User: The target is an ASCH domain-containing protein from Catellatospora methionotrophica, possibly a single domain of it, and the binder is a 69-residue minibinder.

Target: MHRMRLRPRWFDLLTTGHKTVEIRLHDERRAAVRLGDSITFSNTDTRQQTVAEVIGLRRFASFAAALDAIPTAAVAGPGADRATAEAELTATYSPADEAHHGVLAITMQVAAQMHPLS

Starting binder: MELNFPPYFITPKSPEARRKALEKAKDYFEEWEKVREEYPEYDESFLAADPEGNVYIVLRKGNSYLVLA

Predicted starting complex, target first:
Amino acid sequence: MHRMRLRPRWFDLLTTGHKTVEIRLHDERRAAVRLGDSITFSNTDTRQQTVAEVIGLRRFASFAAALDAIPTAAVAGPGADRATAEAELTATYSPADEAHHGVLAITMQVAAQMHPLS
Amino acid sequence: MELNFPPYFITPKSPEARRKALEKAKDYFEEWEKVREEYPEYDESFLAADPEGNVYIVLRKGNSYLVLA
């Protein structure tokens, strides 16, 4: 059972389907995340929960490398600025932890919503 | 059939192929963990699945990809 918290803005982007990628340190807790697992996300303010299925895992050496490879809109929503998104991530995680653990990008599909069929 | 590249792990063509890919991904997870030690020069590593549910470990350095069986 994986549980993660998201601030309200990121939580809302996840539930609306704009945010499909979550980027975290590849620490011990994230190292347990496997393809096909479910993650329960909790809104830090409202405590609402959304369940997402892990459909992709990509490991990077740094947040910068992750944002080079992943569209910023997938992480932070339409119109998101790369530099702002990177600053928010690096403000959350120390450079020493980033260097020590590396970075995990989790591609997700919200289980409570049907994706548009192609 | 098509492998999405650079792939993330989805798009097997059937529920059976998806189940097969997820089961194989579990078998490859320990091997994928070792990739950082064996190939430290790569920018990215991930698991990918083809439409039939076969799983591959993929490494990227710039625009070049190395696929491990």

What is the site like?

Expert: It includes target strand residues I55 to F60, with R34, L35 and A61 in nearby loops, and mixes greasy side chains with arginines. All structures and all verdicts on binding here are computed, not measured. Each candidate is compared with the parent, the best design so far, beginning with a starting binder that cannot be placed reliably on the target.

User: What does A25→D do in the binder's first helix?

Expert: Predicted binding is weaker. A small methyl group becomes a negative charge, but neither version docks convincingly, so there are no dependable contacts to explain why.

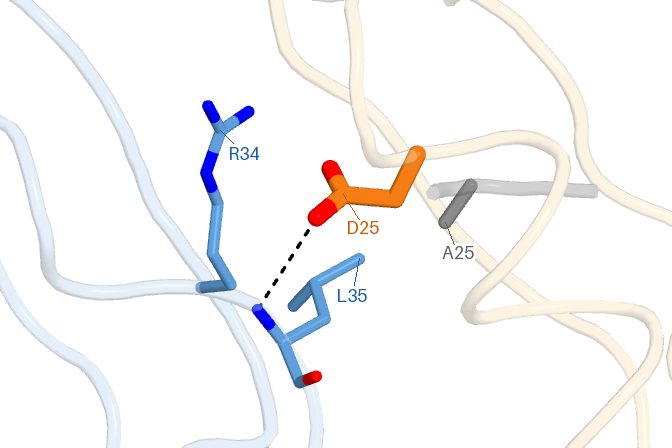
A25→D near target R34 and L35, with the old side chain gray, the new one orange and target residues blue. In every panel, a dashed line is a polar contact in that particular model; only those that persist from model to model count as bonds in the text.

User: And F46→W, in its first strand?

Expert: That is a predicted loss. The ring grows and the binder's placement stays uncertain, leaving the cause unknown.

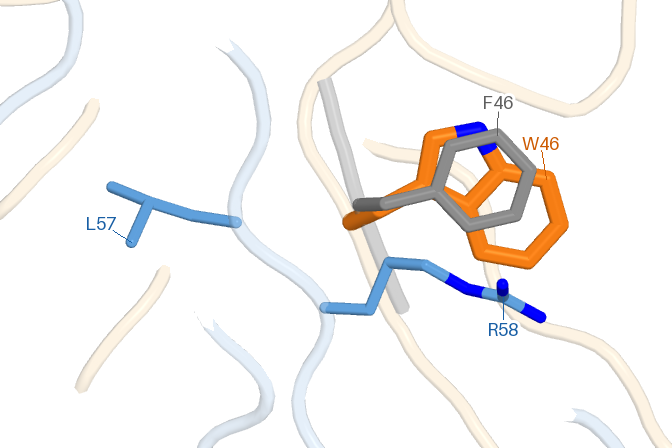
F46→W with target L57 and R58.

User: What about Y8→I/D43→W?

Expert: The modelled interface deteriorates. A loop loses an aromatic ring and the first strand gains one, still without a settled binding position. Neither edit can be blamed individually.

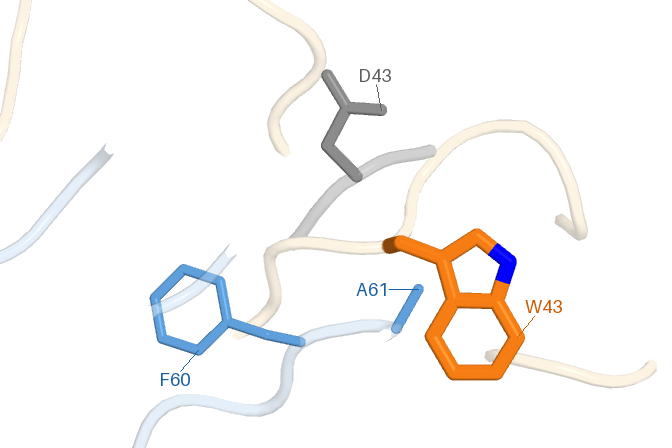
D43→W with target F60 and A61.

User: How does F9→L/D43→E fare?

Expert: Predicted binding is stronger, and this candidate becomes the parent. The binder now has a credible placement: its loop residue L9 grazes target I55, and E43 makes a hydrogen bond with target A61, backbone to backbone. That bond does not use the longer side chain, and the credit cannot be divided between the edits.

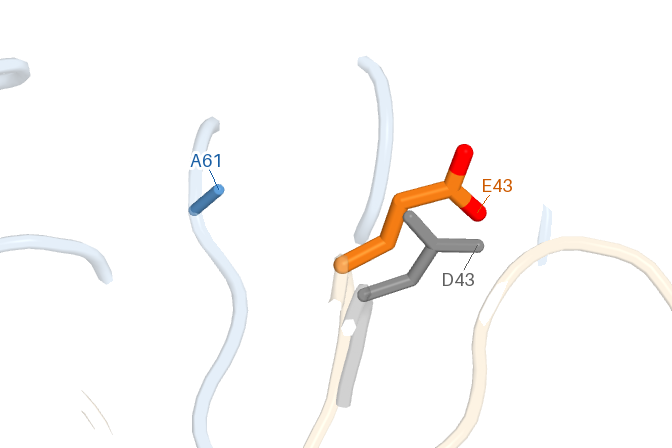
D43→E with target A61.

User: What happens with L9→K/L47→A?

Expert: A large predicted loss follows. In the parent, L9 brushes target I55 and the strand residue L47 rests against target L35; now the binder no longer docks reliably. Adding a charge at one greasy contact and shrinking the other could both contribute.

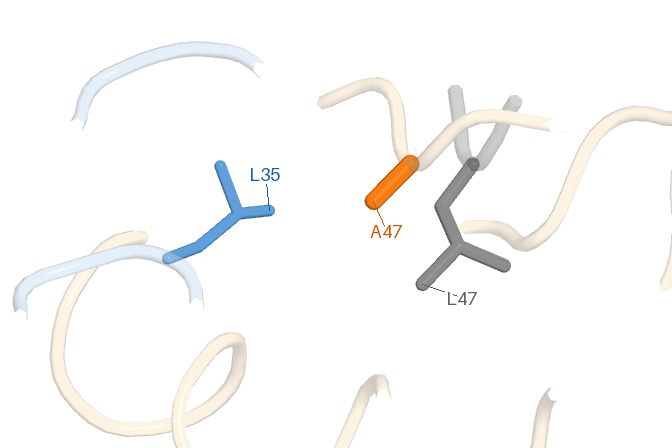
L47→A with target L35.

User: And R36→F, in the first helix?

Expert: The modelled interface improves, so F36 is carried forward. The arginine hydrogen-bonds to the backbone of target A99 and leans on H101, whereas the phenylalanine lies against target R59. An aromatic face can suit an arginine, though the contacts alone do not establish that as the cause.

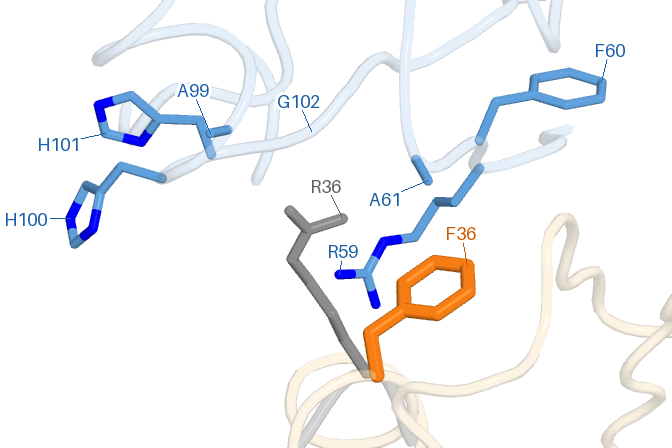
R36→F with target R59 to A61 and A99 to G102.

User: What does L9→E do?

Expert: It weakens predicted binding. In the current parent, L9 nestles against target I55 and T107, while glutamate only skims them. A carboxylate is probably a poor match for this largely nonpolar spot.

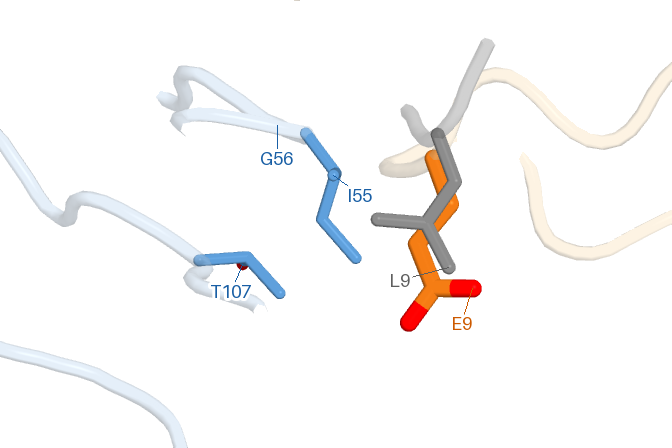
L9→E with target I55, G56 and T107.

User: How about F46→L?

Expert: The modelled interface deteriorates sharply. Both side chains lie against target R58, so no partner is lost. Phenylalanine's flat ring may cover the arginine better, and since tryptophan also fared worse in the undocked starting binder, size may matter too.

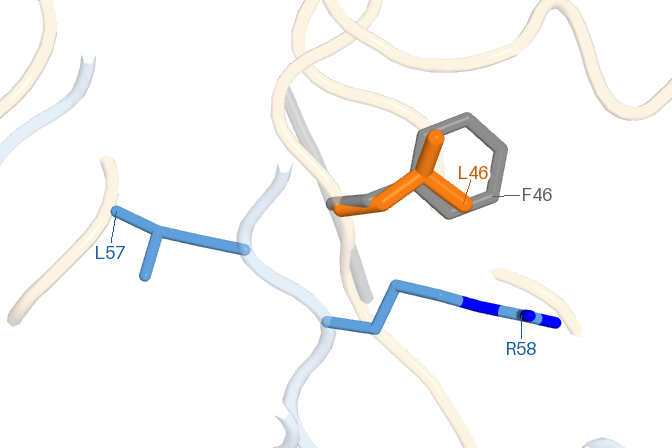
F46→L with target L57 and R58.

User: And L47→E?

Expert: This one is a predicted loss. Glutamate still meets target L35, but binder F29 loses its contact with target L57, and binder E33 its backbone hydrogen bond to target R59. A charge against the leucine may unsettle the neighbouring helix.

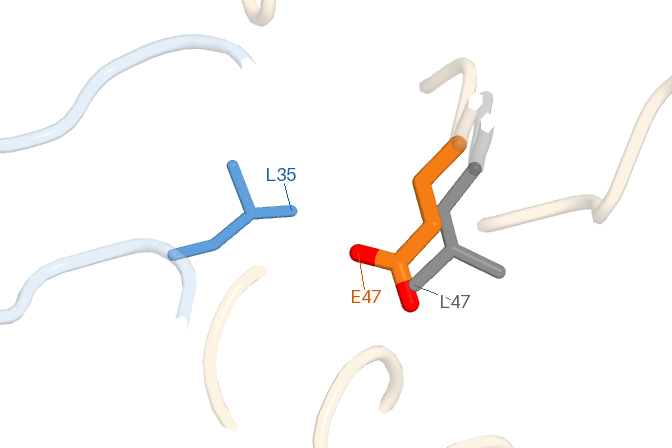
L47→E with target L35.

User: What comes of S45→Y, in the same strand?

Expert: Predicted binding is much weaker. Tyrosine keeps serine's backbone hydrogen bond with target R59 and adds side-chain contact there, while binder F36 reaches target A61. However, binder F29 parts from target L57, and binder E43 loses its bond with A61. The bulk seems to shift the binder out of place.

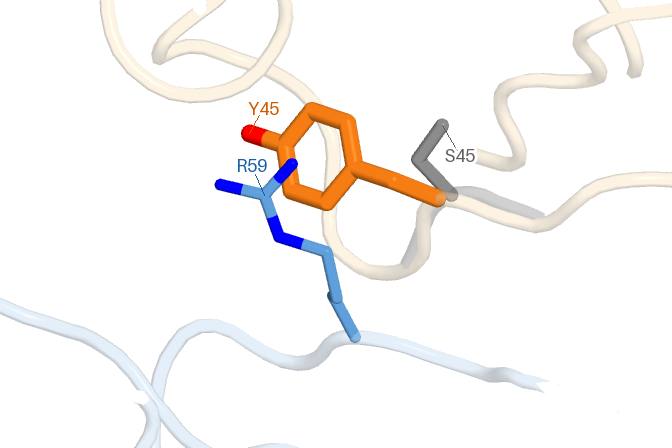
S45→Y with target R59.

User: What about E33→Y, in the first helix?

Expert: The predicted loss is large. The backbone hydrogen bond to target R59 survives, and the ring adds contacts with target H26 and A31, so the contacts do not explain the result. Losing a negative charge near the target's arginines is one possibility.

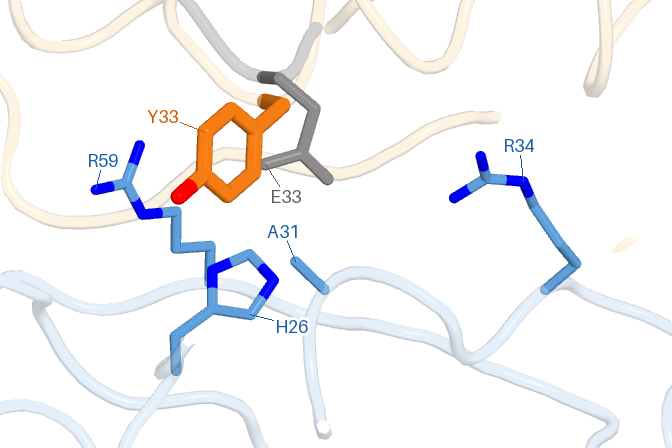
E33→Y with target H26, A31, R34 and R59.

User: And F29→Y, one turn earlier?

Expert: It brings a large predicted gain and becomes the parent. Phenylalanine sits against target R34 and L57; tyrosine keeps R34, gives up L57 and hydrogen-bonds to the backbone of target L35. Binder E33 also gains a hydrogen bond to target H26. The added hydroxyl probably anchors the helix by satisfying an available backbone group.

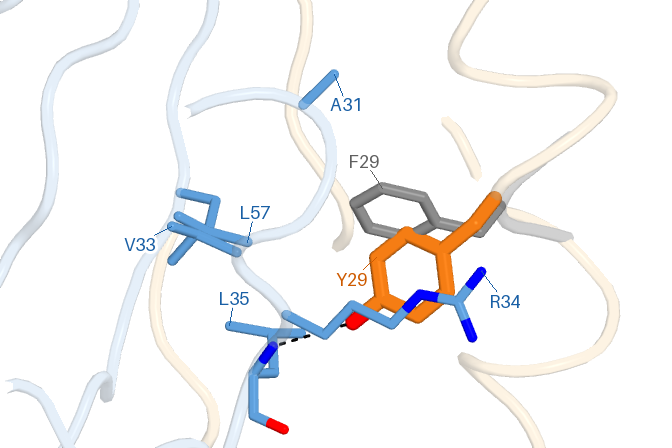
F29→Y with target A31, V33, R34, L35 and L57.

User: How does T11→R/E38→K fare?

Expert: Predicted binding is essentially unchanged, and the edits are not kept. Neither the loop position nor the helix position consistently touches the target, before or after, which may be why the extra positive charge matters little.

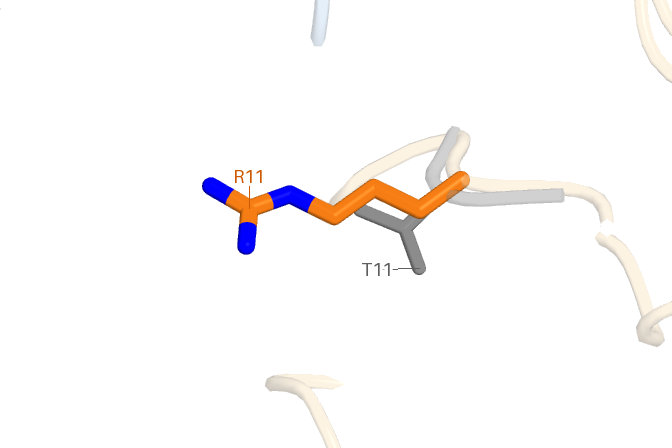
T11→R, with no target residue close enough to be drawn.

User: What does S45→N do?

Expert: The modelled interface deteriorates badly. Like tyrosine, asparagine retains the backbone bond with target R59 and adds side-chain contact with it. Two quite different, larger residues both do poorly, suggesting there is little room beyond a serine.

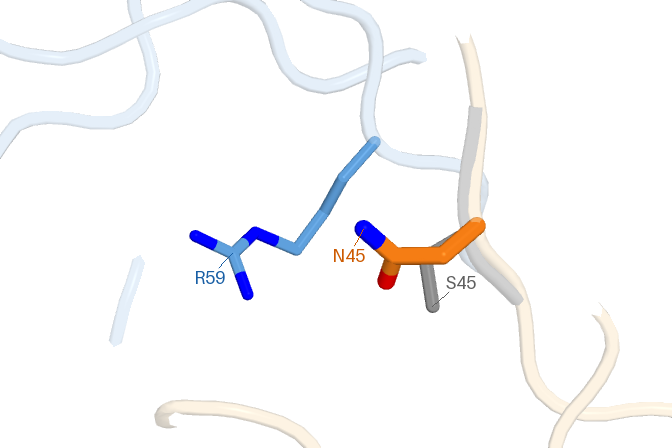
S45→N with target R59.

User: And L9→I/E44→D?

Expert: Predicted binding weakens. Isoleucine keeps leucine's contacts with target I55 and T107, and in the strand, aspartate keeps glutamate's salt bridge to target R58 and contact with target F60. Yet binder R60 now sits near the like-charged R58, and binder E43 loses its bond with target A61. The shorter acid may draw the strand out of position, but its effect is not isolated.

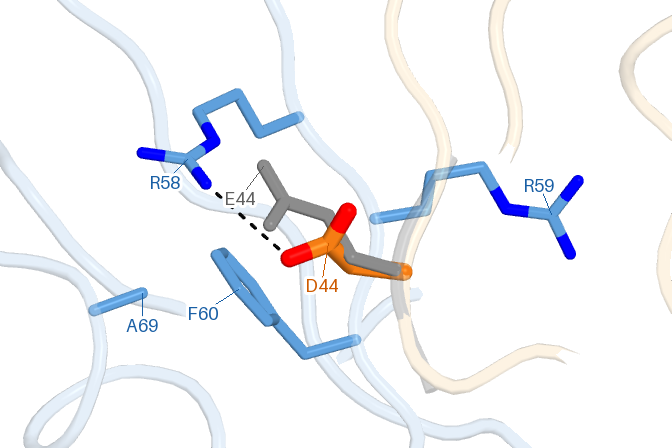
E44→D with target R58, R59, F60 and A69.

User: What about Y29→H/E44→D?

Expert: Together they give a large predicted loss. Histidine still touches target R34, but bonds to the backbone of target A31 instead of L35. Binder Y8 and A25 gain contacts with target T107 and L35, respectively. D44 keeps its partners, but binder R60 again approaches target R58 and the bond to target A61 again disappears. That repetition points toward E44→D for those two changes, while histidine's shorter reach may add to the loss.

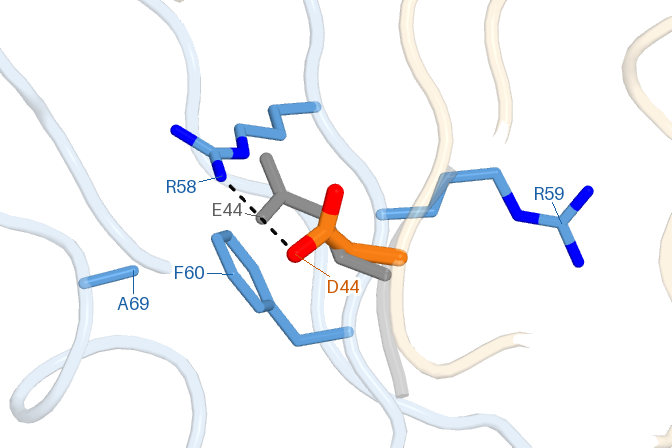
E44→D with target R58, R59, F60 and A69.

User: How does E33→K/L47→Q do?

Expert: Predicted binding is far weaker. Lysine keeps the backbone bond to target R59 but loses glutamate's hydrogen bond to target H26. Glutamine only brushes target L35 and L57, where leucine sat firmly on L35. Binder Y29 also switches its hydrogen bond from target L35 to A31. Either edit could be responsible, as both positions have suffered from single edits.

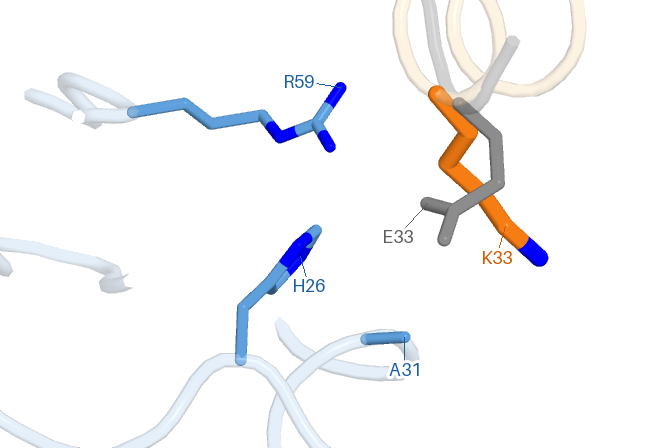
E33→K with target H26, A31 and R59.

User: And F36→K?

Expert: The modelled interface holds about level, and the parent is retained. Lysine leaves target R59 to bond with the backbone of target A99 and lean on H101, while binder E33 loses its backbone bond to R59. These are the partners the original arginine had, so a ring is not essential in this parent, and the contacts leave phenylalanine's earlier advantage unexplained.

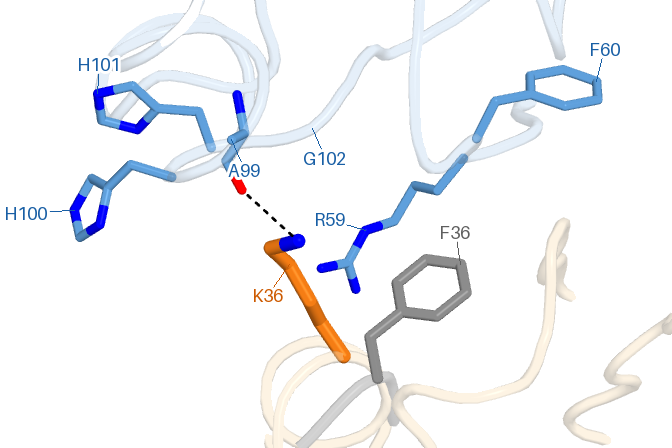
F36→K with target R59, F60 and A99 to G102.

User: Which design comes out best overall?

Expert: The one carrying F9→L/F29→Y/R36→F/D43→E. Its predicted binding is much stronger than the starting binder's, and its interface is modelled with confidence.

Final binder: MELNFPPYLITPKSPEARRKALEKAKDYYEEWEKVFEEYPEYEESFLAADPEGNVYIVLRKGNSYLVLA

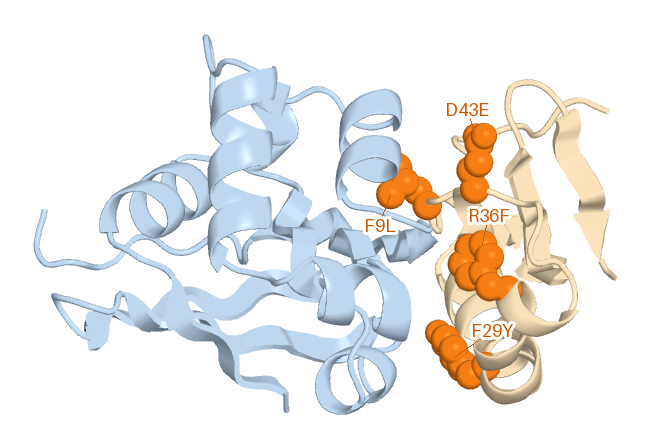
The whole final complex, with the target pale blue, the binder pale orange and side chains that differ from the start as orange spheres.

User: What does this target want from a binder?

Expert: The predictions favor a strand held by backbone hydrogen bonds, from binder E43 to target A61 and from S45 to target R59. Along it, they favor a small serine at 45, phenylalanine at 46 against target R58, and leucine at 47 against target L35. Glutamate at 44, which pairs with R58, looks preferable to aspartate, though that edit never appears alone.

In the helix, they favor tyrosine at 29, reaching the backbone of target L35, and glutamate at 33, bonding to target H26. Position 36 accepts phenylalanine or lysine. In the loop, leucine at 9 suits target I55 and T107.

Other contacts are never probed on their own: binder Y8 on target R58, I10 on L35 and the I55 backbone, R18 in a salt bridge with E53, L22 on L35 and G36, and W32 on L57 and R59.

The predictions argue against charges at binder positions 9 and 47, bulk at 45, and replacing F46 or E33. Extra contacts do not by themselves bring a predicted gain, so the shapes that preserve the backbone bonds and nonpolar contacts appear to matter more.